# Antibody Fv designs against a type II toxin-antitoxin system HicA family toxin

Target sequence: MKLPRDIGGEELANLLRKHGYQTTRQTGSHLRLTSSSRGKEHHVTVPKHKALRVGTLNSLLKDIASYLKMERQLLTEELFKK

Starting Fv, numbered sequentially along each of VH and VL: VH: QVQLQESGPGLVKPSETLSLTCTVSGGSISTPSFYGGWIRQPPGKGLEWIGSIYNSGSTNYNPSLKSRVTISVDTSKNQFSLKMNSMTAADTAVYYCAREFHTRRRSKSDYGLALVVYWGQGTLVTVSS VL: QSALTQPPSVSGAPGQRVAISCTGSSANVGSGYGVHWYQQLPRTAPKLLIYGDSKRFSGVPDRFSGSQSGTSASLVITGLQPEDEADYFCQSYDDSLKILVFGTGTKVTVL

Computed backbone of the complex, before any changes:
């Protein structure tokens, strides 16, 4: 599945709530999301951009997939299917 | 990488209950997206899905086996299990535990996925006197 | 529930193209949950090859491709290699019954 080019940081944060990610800090330009759904905490920093660059989105998804012990390809399917 | 390992007896007498356990390593079954599955393959034959379990304990079973199958989850041991009653020679097969992946189809213009991502090594169960 | 229909065997020489059909019904192959393909090498567990009709799983060579139309699906292997000799199973999902449905399996022989 190709990564979306029109997803923003806040929309990504909303999609990640199902995996226990909640905003635990934000600045004018970034959101810090934290999940403890696997016991140990995991933190990701997500730019607030209206549309995340594909490279940024890919790197974030790789990091999240590693924490969740999911294939990145299948995490993408779960998050971005309409 | 997630790994799955079946454990249980290799020999079961006719009419008795098969009990198998799948131990999951390299990943937690406590995740919201976890589906465990059991699939069997009689020697030299095809694959037959037995059933699936979601981490909440919700199950779905093959209708042809449903009356004698129970699948359960033990999140504290990172395990899920299969019990199959009233075993006969026709139940002799390699039994695989599996990690499944499911996404729901939300409308007729949408599509879903329901597939097996990871398979265990398989364990041969022979039903014989 | 009936298994999906696959040819029992297909064969090809190294470098050639083989195709494996998978036929079901609107309730399973046509259900909108995709057709998925597994490779089973001799004396090993199956492994995921193609999912969602045509998407290659991680590490699968691009000589494997899949398609689906109506109540039928197809797996195509181009540039056939000796290591492709294996059993291949399709799988679909019946959402009304909540069951996974496997095909009858196809042995690919490399000549």
């Amino acid at each position: 599945m190709k990564l979306p080019r029109d997803i923003g940081g806040e929309e990504l944060a909303n999609l990640l709530r199902k995996h226990g990610y909640q905003t635990t800090r934000q600045t004018g330009s970034h959101l810090r999301l934290t999940s403890s759904s696997r016991g140990k905490e995991h933190h990701v920093t997500v730019p607030k951009h209206k549309a995340l660059r594909v490279g940024t989105l890919n790197s974030l998804l790789k990091d999240i997939a590693s924490y969740l012990k999911m294939e990145r390809q299948l995490l993408t399917e779960e998050l971005f299917k309409k | 990488q997630v790994q799955l390992q079946e454990s249980g007896p290799g020999l079961v007498k006719p009419s008795e209950t098969l009990s198998l356990t799948c131990t999951v390593s390299g990943g937690s079954i406590s995740t919201p997206s976890f589906y465990g599955g059991w699939i069997r393959q009689p020697p030299g034959k095809g694959l037959e899905w037995i059933g699936s379990i979601y981490n909440s304990g919700s199950t779905n079973y093959n209708p042809s086996l449903k009356s004698r199958v129970t699948i359960s989850v033990d999140t504290s041991k990172n395990q899920f299990s299969l019990k199959m009653n009233s075993m006969t020679a026709a139940d002799t097969a390699v039994y695989y535990c599996a990690r499944e992946f499911h996404t729901r189809r939300r409308s007729k213009s949408d599509y879903g996925l329901a597939l097996v991502v990871y398979w265990g090594q398989g364990t041969l169960v022979t039903v014989s006197s | 529930q009936s298994a999906l229909t696959q040819p029992p065997s297909v064969s090809g020489a190294p470098g050639q193209r083989v195709a494996i059909s998978c036929t079901g019904s609107s309730a399973n192959v046509g259900s909108g949950y995709g057709v998925h393909w597994y490779q089973q090498l001799p004396r090993t567990a199956p492994k995921l090859l193609i999912y969602g009709d045509s998407k290659r799983f991680s590490g699968v060579p691009d000589r494997f491709s899949g398609s689906q139309s109506g109540t039928s699906a197809s797996l195509v292997i181009t540039g056939l290699q000796p290591e492709d000799e294996a059993d291949y199973f399709c799988q679909s999902y019946d959402d009304s019954l909540k069951i996974l449905v496997f095909g009858t399996g196809t042995k690919v022989t490399v000549l």

All structures and outcomes here are computed predictions, and none comes from a measurement.

## CDR-H3 and the target's C-terminal end

Design 1 carries VH G26Q/T103D, and its predicted binding outcome against the baseline, the starting Fv, is a large loss. VH G26 in CDR-H1 only grazes target K69, while VH T103 in CDR-H3 rests against the helical target residue E78. The variant cannot be placed reliably. An aspartate beside E78 could bring charge repulsion, although losing the flexible glycine may also matter.

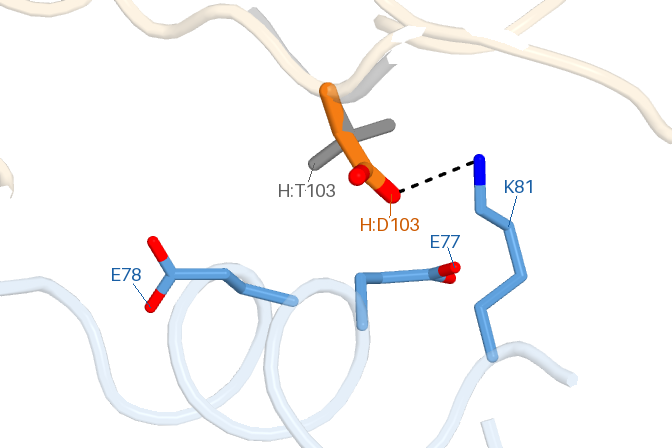
VH T103D near target E77, E78 and K81, with the old side chain in gray, the new one in orange and target residues in blue. Each close-up shows one of several predicted models, with close polar atoms joined by dashes; only those that persist from model to model count as bonds in the text.

Carrying VH T103F/Y111I, design 2 is predicted to attach less firmly than the baseline. VH Y111, also in CDR-H3, lies against target K81 and forms a backbone hydrogen bond with it. No dependable pose emerges after the swaps. Phenylalanine may crowd the space near target E78, or isoleucine may be a poor substitute for a flat ring along the lysine.

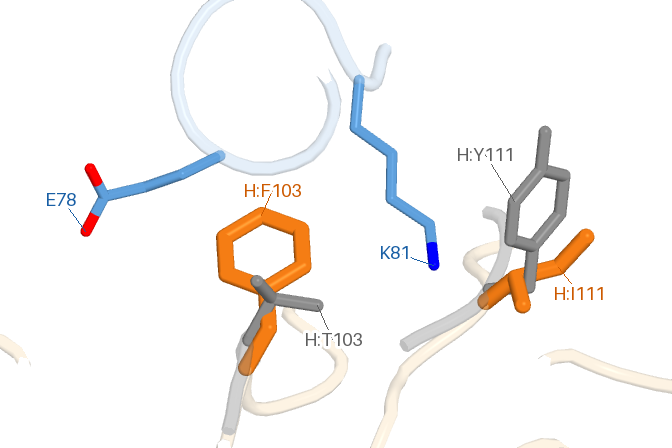
VH Y111I and T103F with target E78 and K81.

## CDR-L2 and its surroundings

In design 3, the predicted effect of VL F57L/S58D on binding is an improvement over the baseline. Both positions lie in CDR-L2. Leucine keeps the phenylalanine's packing on target E71 but gives up that on L74. VL S58 only brushes target E71 and Q73, whereas aspartate forms a salt bridge with target R72 and a backbone hydrogen bond with Q73. The new charge pair is a plausible source of the gain, though it is not tested alone. Design 3 becomes the baseline.

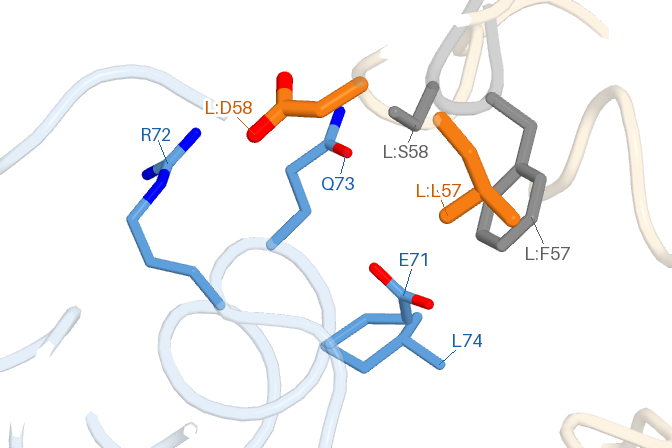
VL F57L and S58D with target E71, R72, Q73 and L74.

For design 4, with VH S33T and VL R56T, the predicted outcome is essentially no change in affinity. Position 33 in CDR-H1 remains at the fringe of target H19 and E78, now also grazing K18. VL T56 loses the arginine's backbone hydrogen bond to target Q73, while VL D58 trades its own backbone bond to Q73 for another hydrogen bond to that residue. This edge appears to tolerate some rearrangement, and the baseline stays.

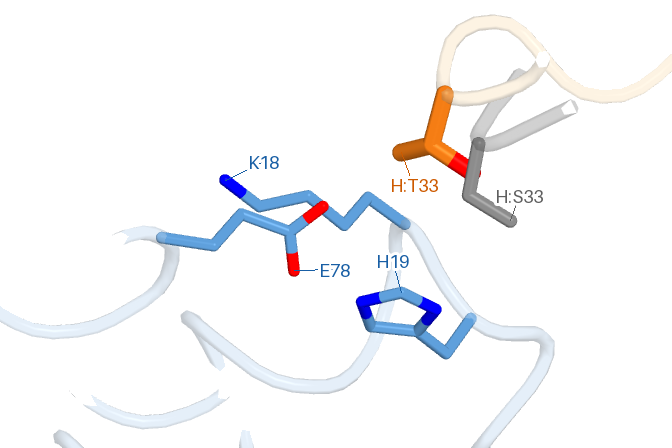
VH S33T with target K18, H19 and E78.

By the model's reckoning, design 5, with VH P32R and VL Y51F, is a weaker binder than the baseline. The framework residue VL Y51 sits against target Q73, L74 and E77 and hydrogen-bonds to E77. Phenylalanine preserves the packing but lacks the hydroxyl for that bond, a likely cost. In CDR-H1, VH R32 finds no lasting partner where proline grazed target K18, so it may share the responsibility.

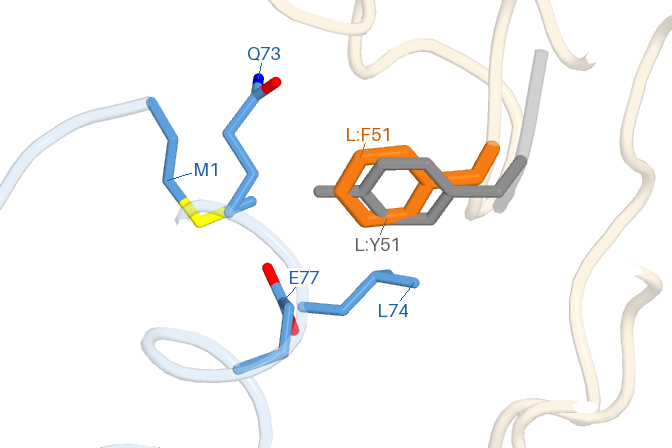
VL Y51F with target M1, Q73, L74 and E77.

## The VH loops

Design 6 introduces VH T103S/D110S in CDR-H3, and the predicted binding outcome relative to the baseline is a large gain. In that baseline, VH T103 leans on target K81; serine keeps this contact and adds a hydrogen bond. VH S110 gives up the aspartate's salt bridge to K81 and only skims target K82. Small hydroxyl groups may let the loop settle around these terminal lysines better than a charge pair does, but the swaps cannot be credited separately. Design 6 becomes the baseline.

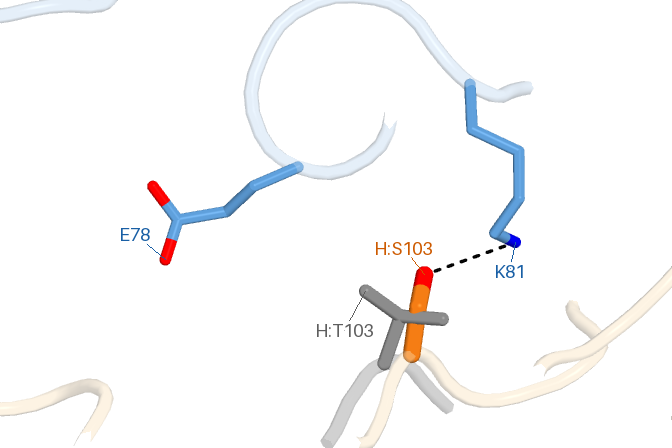
VH T103S with target E78 and K81.

With VH S56A/L115F, design 7 is expected to hold the target less firmly than the baseline. Position 56 in CDR-H2 has no persistent target contact as either residue. In CDR-H3, VH F115 packs against target L74, which leucine scarcely reaches. However, VH Y111 loses its packing on target E77, and VL Y51 loses its packing on Q73. The bulkier ring may gain its contact by displacing its neighbors.

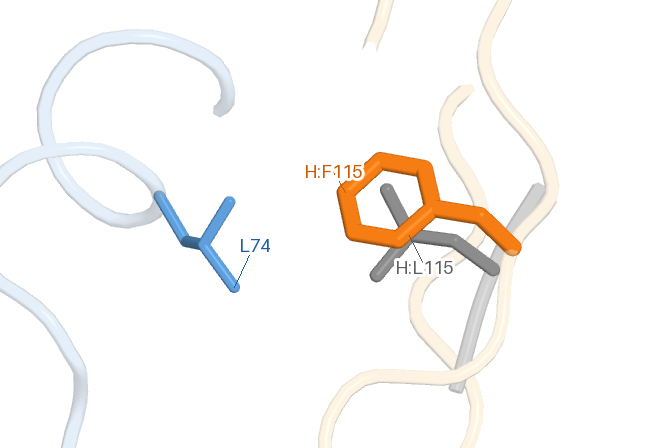
VH L115F with target L74.

The computed effect of VH S28H/P32D on binding in design 8 is neutral against the baseline. Both CDR-H1 positions start with only glancing contacts, VH S28 with target R38 and VH P32 with target K18. Histidine now packs against R38 and aspartate forms a salt bridge with it, but the backbone hydrogen bond between VH G26 and R38 disappears. These changes may offset each other, and the swaps are not kept.

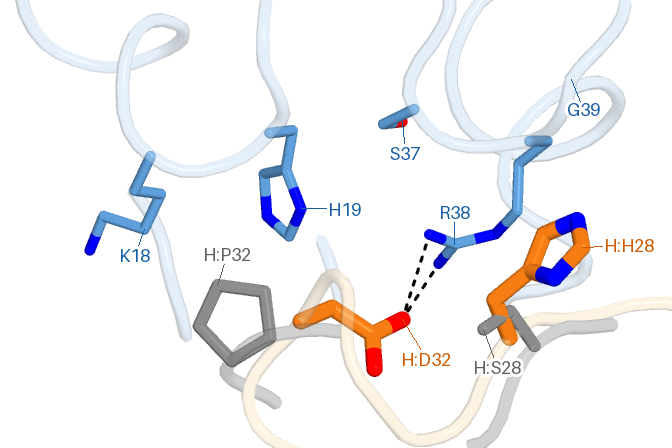
VH S28H and P32D with target K18, H19 and R38.

For design 9, bearing VH Y111F/L113Q, the prediction is a large loss of affinity relative to the baseline. By this stage VH Y111 hydrogen-bonds to target E77 and packs on both E77 and K81, with VH L113 also resting on E77. The variant has no trustworthy pose. The swaps remove a hydroxyl and make a nonpolar neighbor polar, and either could unsettle CDR-H3 around the glutamate.

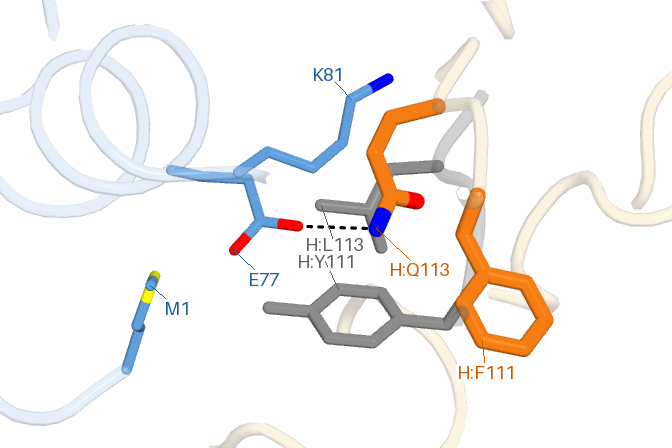
VH Y111F and L113Q with target M1, E77 and K81.

The model rates design 10, VH G27T/S103Y, a much weaker binder than the baseline. VH T27 in CDR-H1 remains marginal, brushing target R38 and now L68. VH Y103 still packs on target K81 and hydrogen-bonds to its backbone, and VH R99 gains a bond to the backbone of target K69. Yet VH F101 and Y111 lose their packing and hydrogen bond, respectively, with target E77, and VH R104 loses its backbone bond to K81. A large ring at 103 may distort CDR-H3, though the glycine swap could contribute.

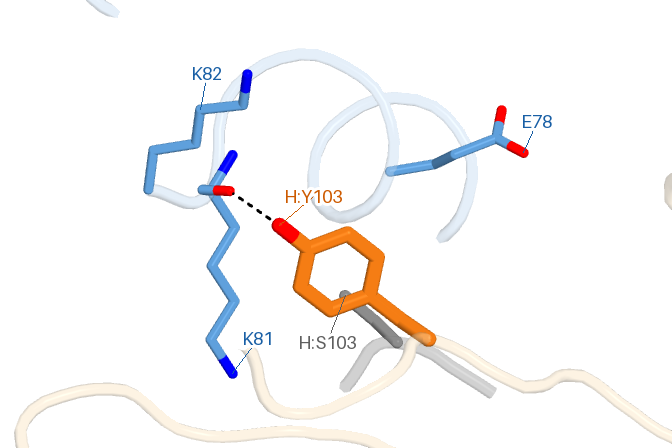
VH S103Y with target E78, K81 and K82.

Design 11 combines VH F101A/L115M/Y118F, all in CDR-H3, and its predicted binding outcome against the baseline is a large loss. VH F101 spans target L74, E77 and E78, VH L115 just reaches L74, and VH Y118 packs on and hydrogen-bonds to target E71. The variant's placement is uncertain. Alanine removes a broad cover for the helix and phenylalanine removes a hydrogen-bond donor, both plausible costs.

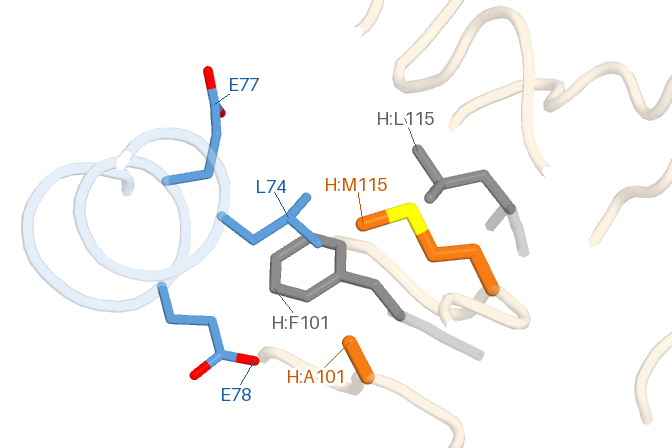
VH F101A and L115M with target L74, E77 and E78.

## The VL framework and nearby loops

Carrying VH P32Q and VL Y51R, design 12 is predicted to attach far less firmly than the baseline. VH P32 makes only fleeting contact with target K18, whereas VL Y51 lies across target Q73, L74 and E77. Arginine could in principle pair with E77, but no convincing pose results. This suggests that opposite charge does not replace the tyrosine's shape, although the proline swap clouds the inference.

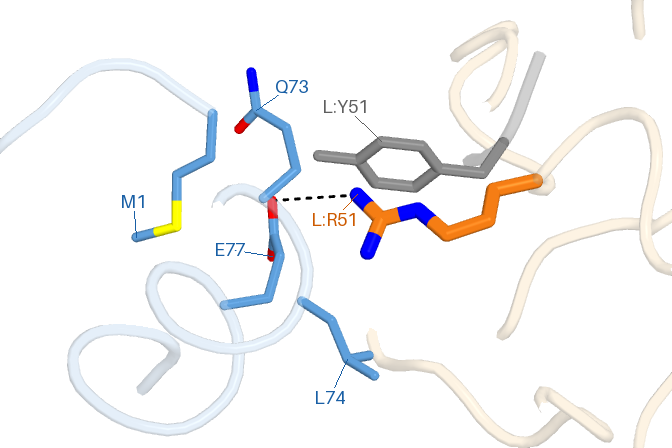
VL Y51R with target M1, Q73, L74 and E77.

In design 13, the predicted effect of VH S33Y with VL Y51I is a sharp reduction in binding from the baseline. Again the complex cannot be modelled with confidence. Isoleucine offers neither the ring that lies on the target helix nor the hydroxyl that bonds to target E77. Tyrosine also adds considerable bulk where VH S33 lightly touches target H19, M70 and E78.

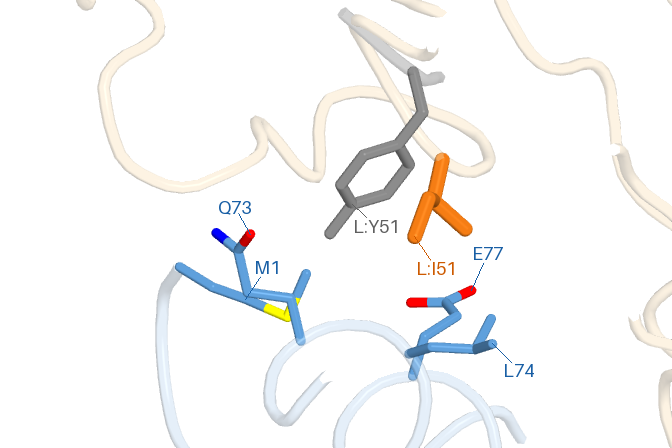
VL Y51I with target M1, Q73, L74 and E77.

For design 14, VH S110D and VL L57F restore the starting residues at both sites, and the predicted outcome is a large loss of affinity against the baseline. VH D110 regains its salt bridge to target K81, and VL F57 packs on target E71 as leucine does. Elsewhere, VH V2 loses its packing on target K69, VH G26 its backbone bond to R38, and VH F101 its packing on E78. The salt bridge may come with a poorer overall fit, but the phenylalanine could also be responsible.

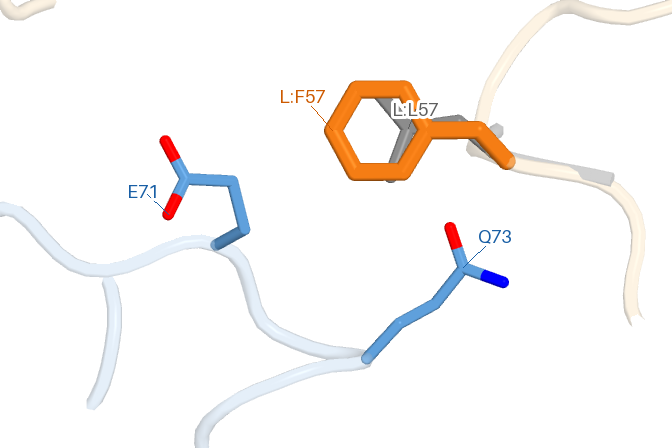
VL L57F with target E71 and Q73.

By the model's reckoning, design 15, with VH F101L/Y118R and VL Y51L, binds far more weakly than the baseline. VH L101 retains only target E78 of the phenylalanine's partners, and VH R118 hardly reaches target E71. VL L51 packs on target M1 and E77, but loses Q73, L74 and the hydrogen bond. VH Y111 also loses its hold on E77, and VH R104 its bond to K81. New contacts with target K18 and K69 apparently fail to make up for the missing aromatic rings.

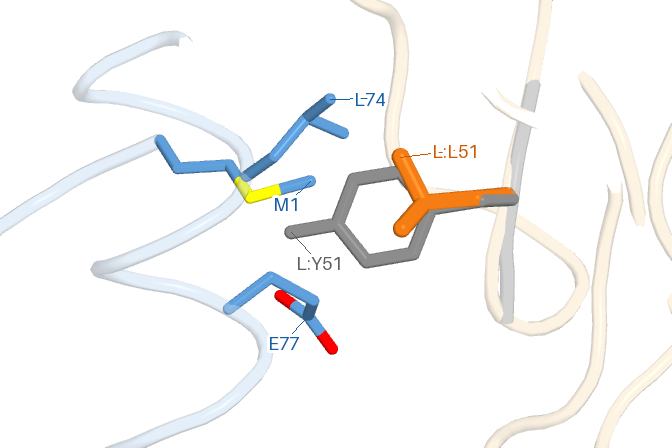
VL Y51L with target M1, L74 and E77, the old binder laid onto the new pose.

## The periphery and CDR-H3

Design 16 carries VH G36Q/S56A and VL K98S, and its predicted binding outcome relative to the baseline is a gain. These positions, in CDR-H1, CDR-H2 and CDR-L3 respectively, make no sustained target contact before or after, so direct contacts do not explain the result. Elsewhere, VH T31 now packs on target M70, VH P32 packs on H19, and VH S33 hydrogen-bonds to E78. VH V2 and G26 lose their contacts with target K69 and R38, and VL Y51 its packing on L74. An indirect repositioning of CDR-H1 is one possible explanation. Design 16 becomes the baseline.

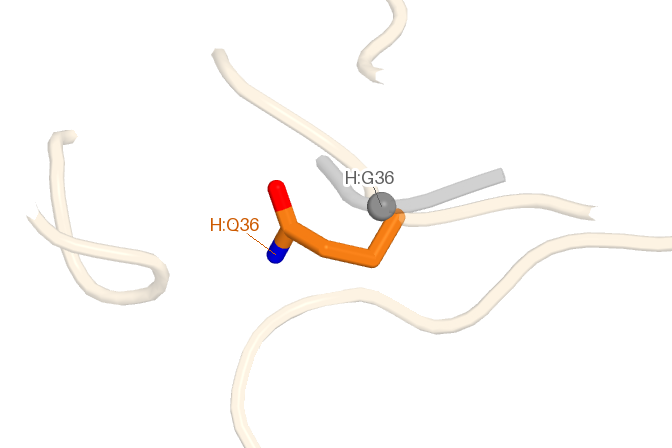
VH G36Q, with no target residue close enough to be drawn.

With VH Y111E/G112P and VL D58L, design 17 is expected to attach much less firmly than the baseline. It yields no reliable pose. Glutamate puts a negative charge where tyrosine bonds to target E77, and proline constrains CDR-H3 where glycine skims target K81. Leucine cannot form the salt bridge that VL D58 makes with target R72. Any of these could contribute.

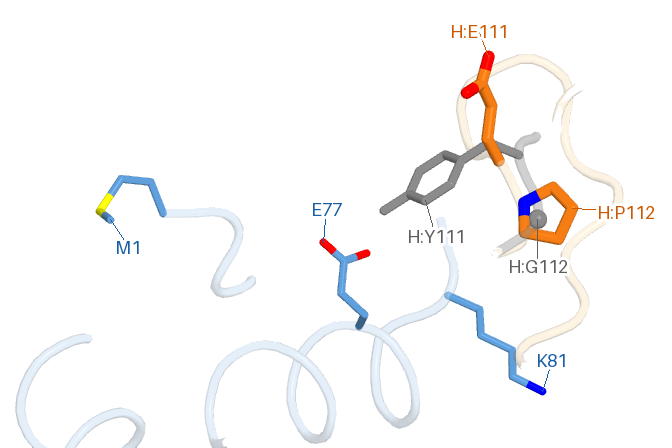
VH Y111E and G112P with target M1, E77 and K81.

The computed effect of VH S110D/Y111R in design 18 is a large reduction in binding from the baseline. There, VH S110 packs on target K82 and hydrogen-bonds to its backbone; aspartate only brushes K81 and K82. VH R111 merely grazes K81, losing the tyrosine's packing and hydrogen bonds with target E77 and K81, though VL Y51 gains a bond to target Q73. Neither new charge forms a salt bridge, suggesting that close fit matters more here than nominal charge complementarity.

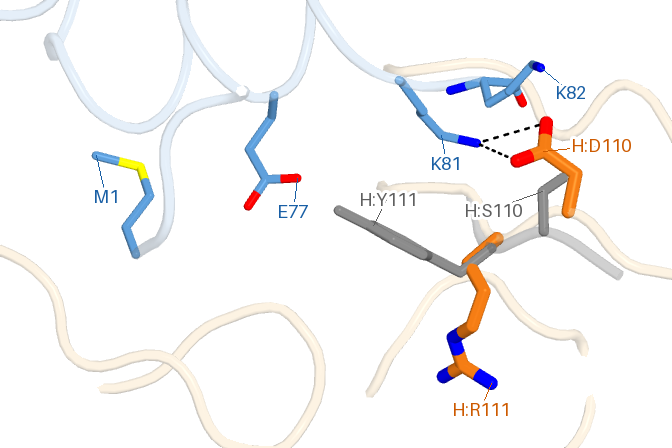
VH Y111R and S110D with target M1, E77, K81 and K82.

## The assembled interface

Design 16 is the best overall, carrying VH G36Q/S56A/T103S/D110S and VL F57L/S58D/K98S. It has a confidently modelled interface and is predicted to bind far better than the starting Fv.

Its sequence: VH: QVQLQESGPGLVKPSETLSLTCTVSGGSISTPSFYQGWIRQPPGKGLEWIGSIYNAGSTNYNPSLKSRVTISVDTSKNQFSLKMNSMTAADTAVYYCAREFHSRRRSKSSYGLALVVYWGQGTLVTVSS VL: QSALTQPPSVSGAPGQRVAISCTGSSANVGSGYGVHWYQQLPRTAPKLLIYGDSKRLDGVPDRFSGSQSGTSASLVITGLQPEDEADYFCQSYDDSLSILVFGTGTKVTVL

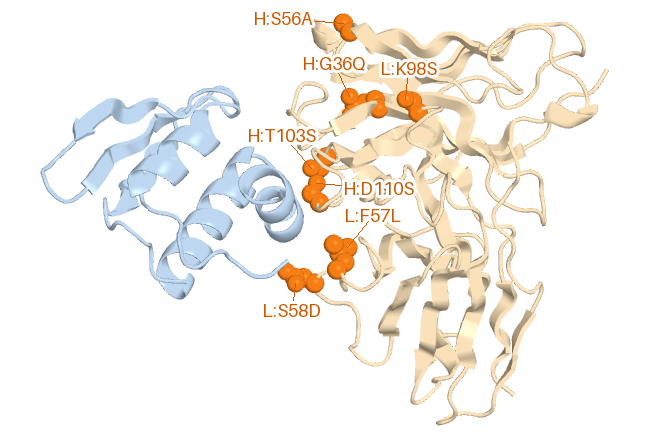
The whole final complex, with the target in pale blue, the binder in pale orange and side chains that differ from the start as orange spheres.

The predictions favor a binder that covers the target helix from R72 to E78 and fits closely around the terminal K81 and K82. Aromatic residues appear central: VH F101 spans target L74, E77 and E78, while the tyrosines at VH 111 and VL 51 offer both a ring and a hydroxyl to E77. Nonpolar VH L113 and V117 add packing on the helix, and VL K55 pairs with E77. At the edges, the favored designs have aspartate at VL 58 facing target R72, leucine at VL 57, and small serines at VH 103 and 110 near the lysines. CDR-H1 adds contacts with target H19, M70 and E78.

Because every swap comes with others, these preferences remain inferences. The predictions argue against replacing the central aromatics, adding bulk at VH 103 or 115, or placing acidic residues at VH 103, 110 or 111. They also caution against valuing a new salt bridge or packing contact without checking what the rest of the interface loses.